The target is an immunity protein 30 domain-containing protein from Eubacteriales, possibly a single domain of it. Its binding site lies mostly on helices, with a few loop residues, and the binder is an antibody Fv.

Target sequence: MKENVMRLVVLGKIPNDNDMSDELFNQYDELIQMDEPLTFEEAELLITLFSDDCDDLNWGLLHTIESVGCNNIERYRKLISKCNNPEFRETLEIRLNNTLEKNK

Starting binder: VH: EVQLVESGGGLVQPGGSLRLSCAASGFTLSNYDMHWVRQAPGKGLEWVASIYFPMDSTSYADSVKGRFTISADTSKNTAYLQMNSLRAEDTAVYYCARVGGGSEGVSPSGNFLAYWGQGTLVTVSS VL: DIQMTQSPSSLSASVGDRVTITCRASQSTHRALAWYQQKPGKAPKLLIYSADKLPSGVPSRFSGSRSGTDFTLTISSLQPEDFATYYCQQRSPDTGWTFGQGTKVEIK

Predicted complex (target, then binder):
């Protein structure tokens, strides 16, 4: 389990923009950036942490979730269906479908 | 030092094809989303295409769908834009661009284009 | 689709002037808006990210602000190197990248 993943789980769901200090924003931003791909177990811990409205950090988190890859398509679909933000859940699904069409 | 270098631009007739390259150095290409943005002479910026790793998910502006293909060769740390069925309105400087990372003191991954190449000119003219 | 409307499309100013450029998004992006500076013959440069944050190396005379869907870039005291075209930009989950049409800042 990556240290950044454990620290993000402790911090919890990313706050809304209006409730977030610059310091907390930078802390989330730094932790979300990871050098190695997530495991599925790690991604399952993070998939529920999307903000209701902080799109900057949400995009970072989406990219990090996608690092897990979709070699197991059924497991990946199950993972992204658990996303707590409806807009970003739809985006994950669209981006998966784009991948599948490219590889068909 | 992060660097992006575009190449492959030139003069081409309408209906022709070109392949642009974006050679990346100072970072591993597949750790970041990569984008092509173009600028017609005297005009503003227009997003063209994106590739998202590791799944190689791609998306395209409506103006280029079906004609342009973005790809990457991670062993060469290089992204590509294959442009087919070129039209006069495709005349532009083409930039490749990379998002920033939190540790780089710029922006969250995936949102803002922190690094740009110098651009390569594509001219589509009879 | 999200649309970005910049104003003004151009302005003339003198060194030392306070310059304000606005960008209105057709939908809320919360903080997901950037400003880019572009000089003739050069690639754009990221100037402001997340509506009001400065990348390392950007001079403190540049600032950004947000009020709802209205975003403002301010140059507190215009310098000779600030004569350029400025673009706002946003990204949404579904539509990719959208740029404003640009604001050219010219010497008076």

Every structure and binding outcome here is computed, and none is measured. Numbering is sequential along each chain. Binder residues are marked heavy or light, and unmarked residues belong to the target.

## Design 1

Problem: Heavy D33 in CDR-H1 hydrogen-bonds to H63, and heavy G102 in CDR-H3 grazes Q33. Is heavy D33E/G102R predicted to help, hinder or do neither?

Solution: It helps greatly and becomes the working design. Heavy E33 keeps its bond to H63 and adds a salt bridge with R95. Heavy R102 bonds to Q33 and the M34 backbone and pairs with D35. Nearby, heavy Y52 trades R95 for H63 and E66. Both longer side chains reach opposite charges, a plausible benefit, though neither earns separate credit.

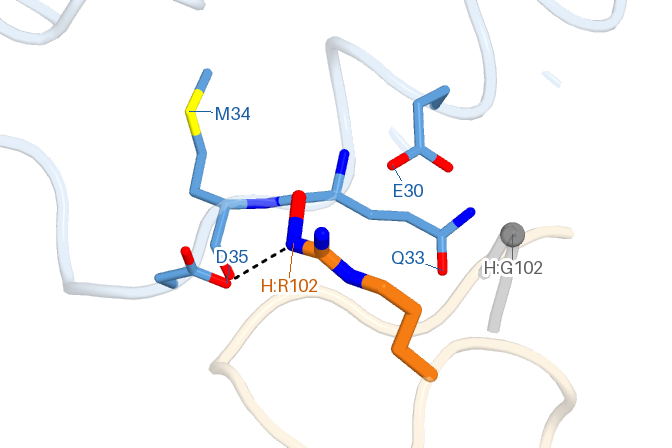
Heavy G102R overlaid near E30, Q33, M34 and D35, with the old side chain gray, the new orange and target residues blue. Dashes in these pictures mark polar contacts in a single prediction; a bond that most other predictions lack is treated as absent in the text.

## Design 2

Problem: Heavy M55 in CDR-H2 rests against E66, G69, C70, Y76 and L96. Does heavy M55I grip more tightly in the model?

Solution: Seemingly yes, and it is carried forward. Isoleucine keeps E66, G69, C70 and a backbone bond to T99, exchanging Y76 and L96 for R95. Its stiffer, branched shape may settle into this niche more easily.

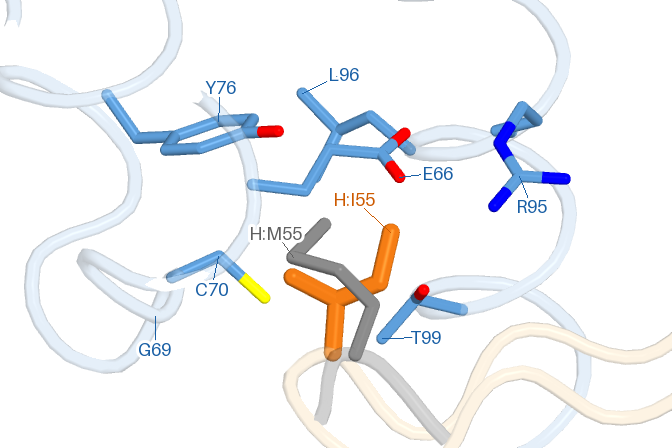
Heavy M55I among E66, G69, C70, Y76, R95, L96 and T99.

## Design 3

Problem: Heavy P108 in CDR-H3 brushes G60 and H63, light H30 hydrogen-bonds to D55, and light S92 skims W59. Would heavy P108R with light H30R/S92K be a predicted step backward?

Solution: No, more like standing still, so the working design stays. Heavy R108 bonds to M34 and H63, light R30 pairs with D55 and E87, and light K92 remains peripheral. Heavy R102 loses its D35 salt bridge and some hold on Q33, perhaps cancelling the gains.

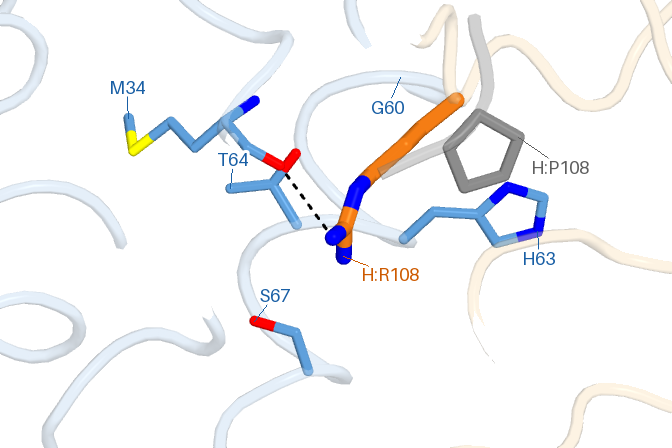
Heavy P108R near M34, G60, H63, T64 and S67.

## Design 4

Problem: Heavy Y52 in CDR-H2 lies against H63 and E66 and bonds to the H63 backbone. Light P93 rests on T91. With heavy Y52L and light P93H, would predicted binding strengthen?

Solution: No, it would weaken sharply, and both are dropped. Heavy L52 only grazes R95, and light H93 only grazes D55 and W59. Leucine lacks tyrosine's ring and hydroxyl, but either mutation could be responsible.

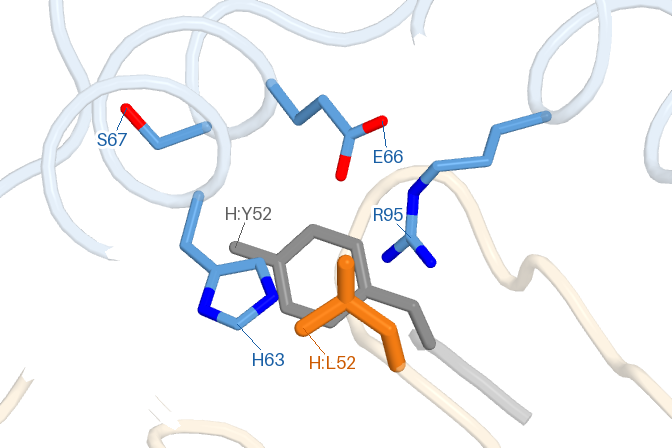
Heavy Y52L near H63, E66, S67 and R95.

## Design 5

Problem: Heavy P108 sits just within reach of G60 and H63. Does heavy P108R alone improve the modelled fit?

Solution: No, predicted binding is essentially unchanged, and the proline stays. Heavy R108 hydrogen-bonds to Q33 and, through its backbone, to D29. Light K53 loses a salt bridge with D22, which may offset this.

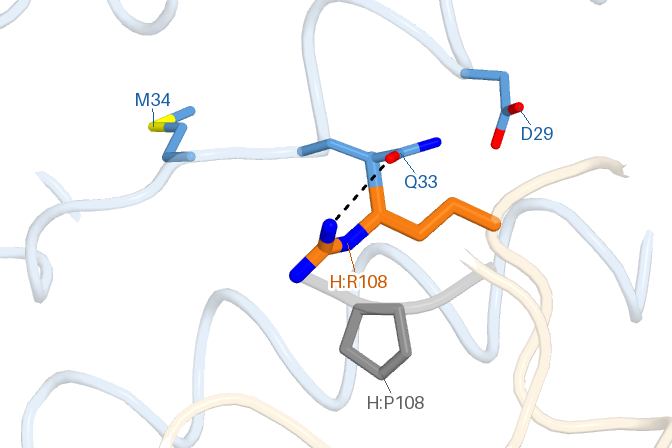
Heavy P108R overlaid near D29, Q33 and M34.

## Design 6

Problem: Heavy S107 has no stable contact, heavy P108 skims G60 and H63, and light R31 pairs with D53. What is the computed verdict on heavy S107P/P108R with light R31K?

Solution: A help, giving a new working design. Heavy P107 lies against F25, heavy R108 meets D29, Q33 and G60, and light K31 keeps the salt bridge. Since heavy P108R alone is neutral, the gain probably needs at least one of its companions. Proline may steady the loop while covering an aromatic ring.

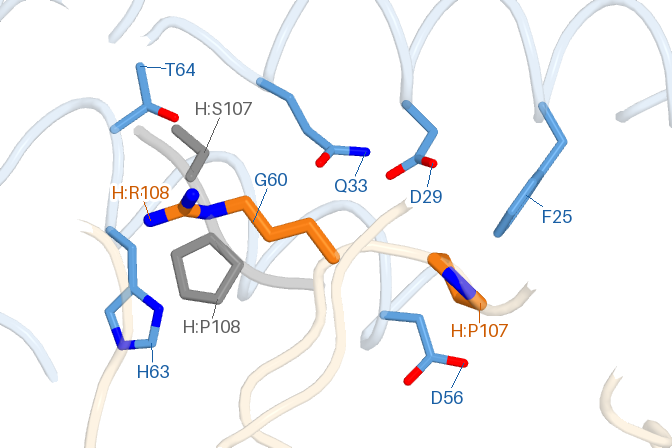
Heavy S107P/P108R overlaid near F25, D29, Q33, G60 and H63.

## Design 7

Problem: Heavy S109 in CDR-H3 touches and hydrogen-bonds to target D56. Is heavy S109T expected to hold on more tightly?

Solution: Seemingly not; its grip loosens, so serine stays. Threonine still touches target D56 but loses the bond. Its extra methyl may turn the hydroxyl away from the carboxylate.

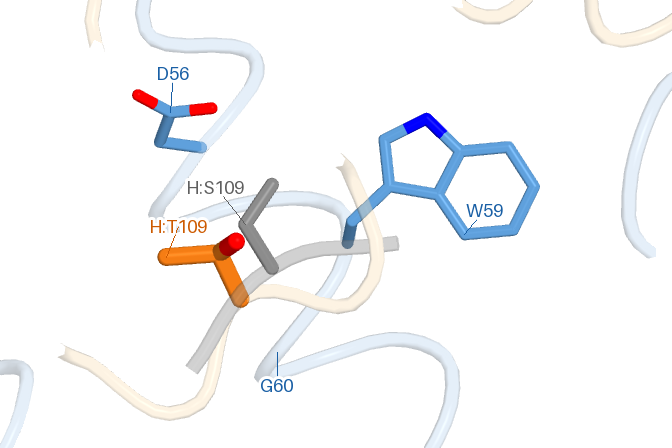
Heavy S109T near target D56, W59 and G60.

## Design 8

Problem: Heavy P54 lightly contacts E66, S67 and G69, while heavy R102 rests on Q33 and bonds to it through the backbone. Would heavy P54T/R102K set predicted binding back?

Solution: Yes, severely, and it is discarded. Heavy T54 meets S67, and heavy K102 keeps Q33 and adds a salt bridge with E30. Heavy I55 loses G69, and heavy R108 loses G60. Removing proline might loosen CDR-H2, but the contacts do not readily explain so large a fall.

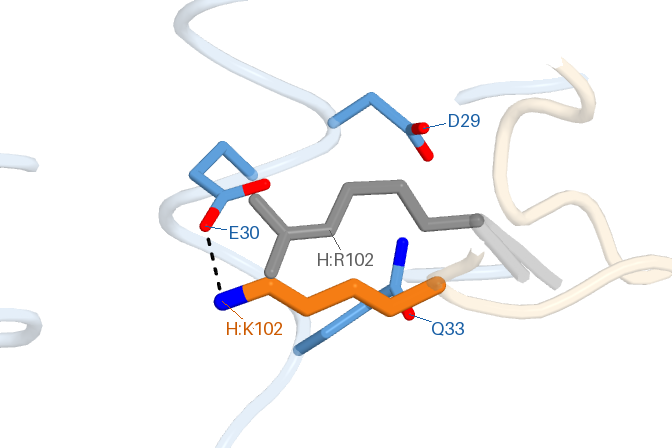
Heavy R102K near D29, E30 and Q33.

## Design 9

Problem: Heavy S57 rests on R95 and bonds to its backbone, heavy R102 holds Q33, and light Y49 in the framework grazes target D56. If the binder carried heavy S57T/R102N and light Y49K, would modelled binding get stronger?

Solution: No, it would weaken, so none is kept. Heavy T57 preserves the R95 contacts, light K49 finds no steady partner, and heavy N102 turns to F25, D29 and target D56. Heavy P107 leaves F25 and heavy S109 loses its hydrogen bond, suggesting a costly rearrangement of CDR-H3.

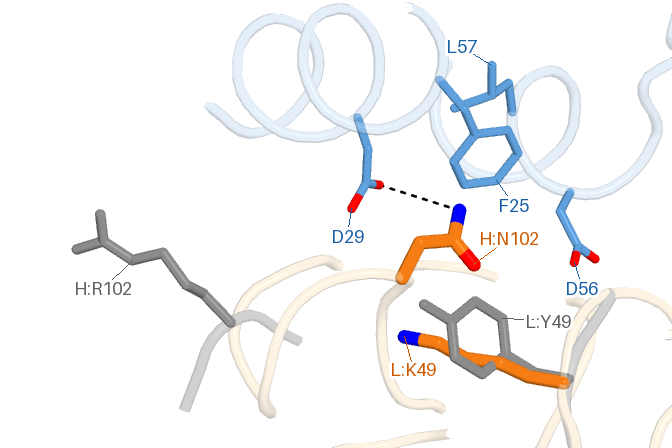
Heavy R102N and light Y49K overlaid near F25, D29, target D56 and L57.

## Design 10

Problem: Heavy S57 in CDR-H2 bonds to the backbone of R95. Does heavy S57K improve predicted complementarity?

Solution: No, predicted binding worsens greatly, and serine remains. The variant cannot be placed reliably, so its contacts are unknown. A long, positive side chain may be both crowded and repelled beside R95.

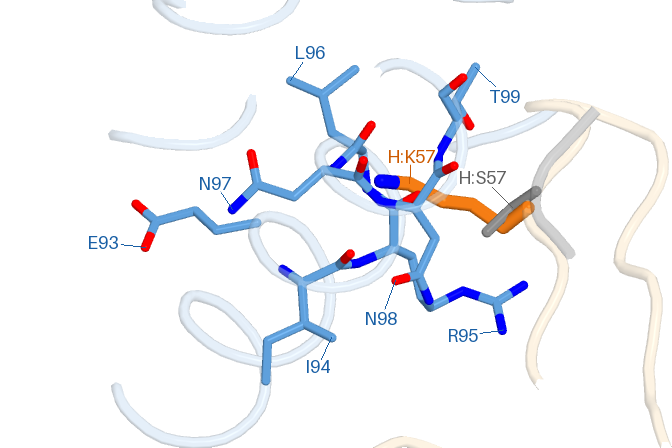
Heavy S57K overlaid near I94, R95, N98 and T99.

## Design 11

Problem: Heavy E33 touches H63 and pairs with R95, and heavy P107 covers F25. Does the model count heavy E33D/P107I as a help, a hindrance or neither?

Solution: A major hindrance, so it is set aside. Heavy D33 still reaches H63 and R95, and heavy I107 still meets F25, but heavy Y52 leaves H63 and E66 for R95. The shorter acid may disturb that tyrosine, or CDR-H3 may miss proline's stiffness.

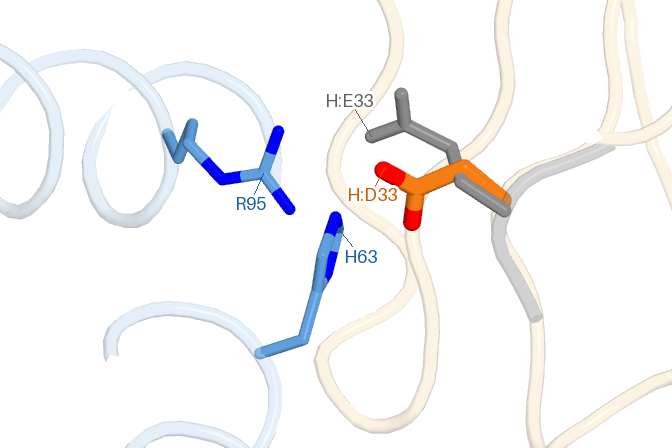
Heavy E33D near H63 and R95.

## Design 12

Problem: Heavy I55 fills the niche by C70, heavy R108 meets D29, Q33 and G60, and light A32 has no lasting contact. Does heavy I55M/R108S with light A32N tighten the predicted hold?

Solution: Seemingly not; it loosens greatly, and the working design stands. Heavy M55 loses R95, heavy S108 loses G60, and light N32 meets D55. The pose shifts, breaking the backbone-directed bonds from heavy Y52 to H63 and heavy S57 to R95. Methionine's return fits Design 2, but the blame cannot be divided.

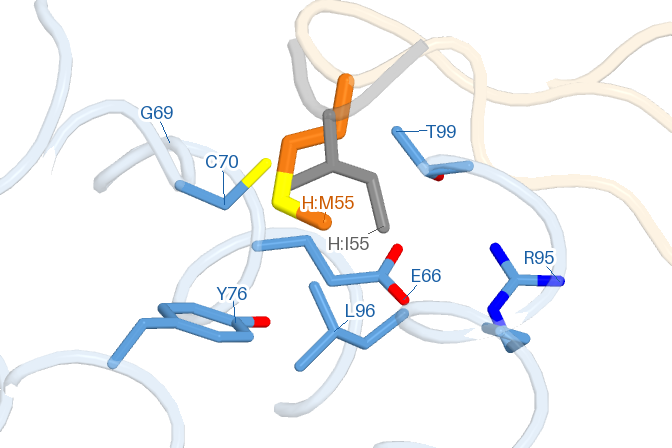
Heavy I55M among E66, G69, C70, Y76, R95 and T99.

## Design 13

Problem: Heavy E33 lies against H63 and forms a salt bridge with R95. Would heavy E33F be a step backward in the prediction?

Solution: Yes, a large one, and glutamate stays. No trustworthy pose emerges. Phenylalanine cannot balance the charge of R95, and its ring may be too bulky here.

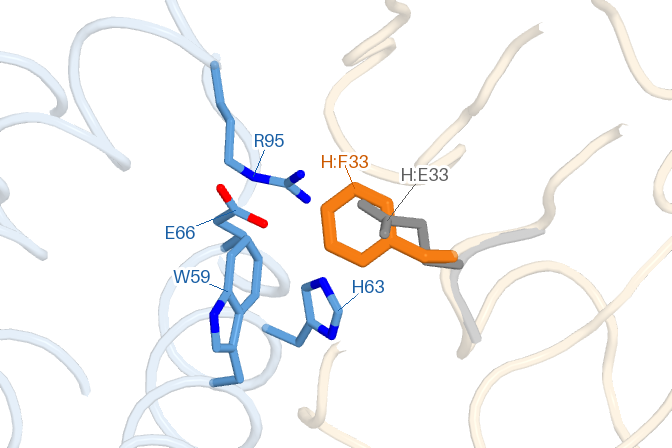
Heavy E33F overlaid near W59, H63, E66 and R95.

## Design 14

Problem: Heavy Y52 spans H63 and E66, bonding to the H63 backbone. Would heavy Y52P strengthen computed binding?

Solution: No, it would weaken greatly, so tyrosine is retained. The model finds no dependable placement. Like leucine, proline offers neither an aromatic face nor a hydroxyl, and it may also distort CDR-H2.

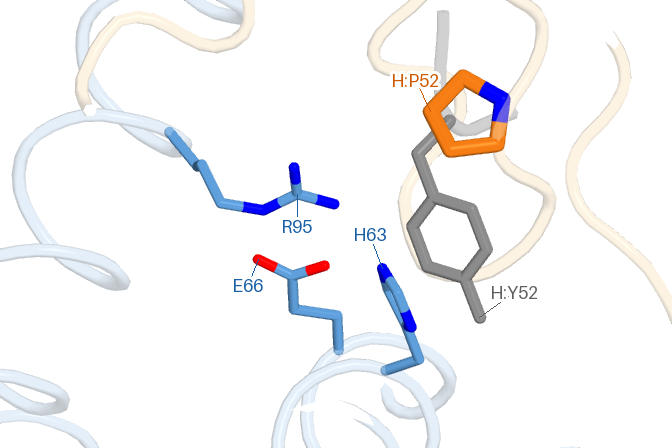
Heavy Y52P near H63, E66 and R95.

## Design 15

Problem: Heavy R102 leans on Q33 and bonds to it through the backbone. Does heavy R102H improve the predicted interface?

Solution: No, predicted binding is about the same, and arginine stays. Histidine keeps both Q33 contacts, touches E30 and hydrogen-bonds to D29. A full positive charge seems dispensable here.

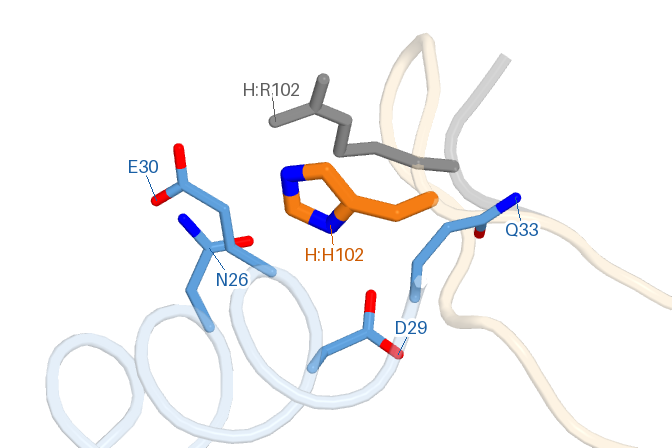
Heavy R102H near N26, D29, E30 and Q33.

## What the target wants

The best binder is Design 6, carrying heavy D33E/M55I/G102R/S107P/P108R and light R31K. It has a confidently modelled interface and is predicted to bind far better than the start.

Final binder: VH: EVQLVESGGGLVQPGGSLRLSCAASGFTLSNYEMHWVRQAPGKGLEWVASIYFPIDSTSYADSVKGRFTISADTSKNTAYLQMNSLRAEDTAVYYCARVGGRSEGVPRSGNFLAYWGQGTLVTVSS VL: DIQMTQSPSSLSASVGDRVTITCRASQSTHKALAWYQQKPGKAPKLLIYSADKLPSGVPSRFSGSRSGTDFTLTISSLQPEDFATYYCQQRSPDTGWTFGQGTKVEIK

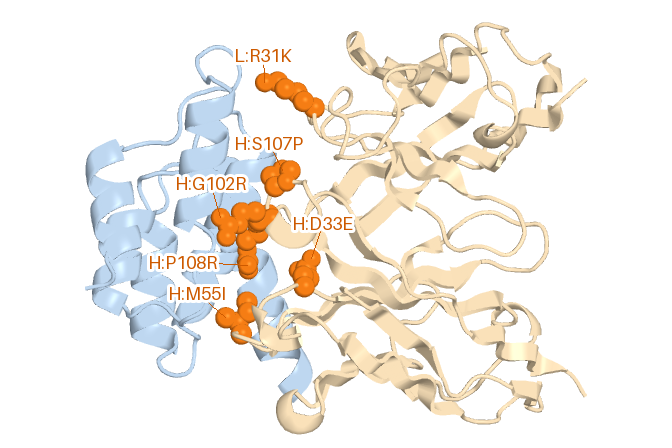
The final complex, with the target pale blue, the binder pale orange and side chains that differ from the start as orange spheres.

Around H63, E66 and R95, the predictions favor an acid at heavy E33, an aromatic ring with a hydroxyl at heavy Y52, a branched hydrophobe at heavy I55 and a small hydroxyl side chain at heavy S57. In CDR-H3, they favor serine at heavy 109 for target D56 and accept arginine or histidine at heavy 102 beside Q33. Heavy P107 on F25, heavy R108 by Q33 and light K31 opposite D53 are supported as a group. Heavy N111 and light S50 also bond to target D56, though neither is varied.

The predictions disfavor phenylalanine at heavy 33, proline at heavy 52, lysine at heavy 57 and threonine at heavy 109. They also caution against chasing extra salt bridges, which bring no predicted gain in Designs 3 and 8, where existing contacts slip.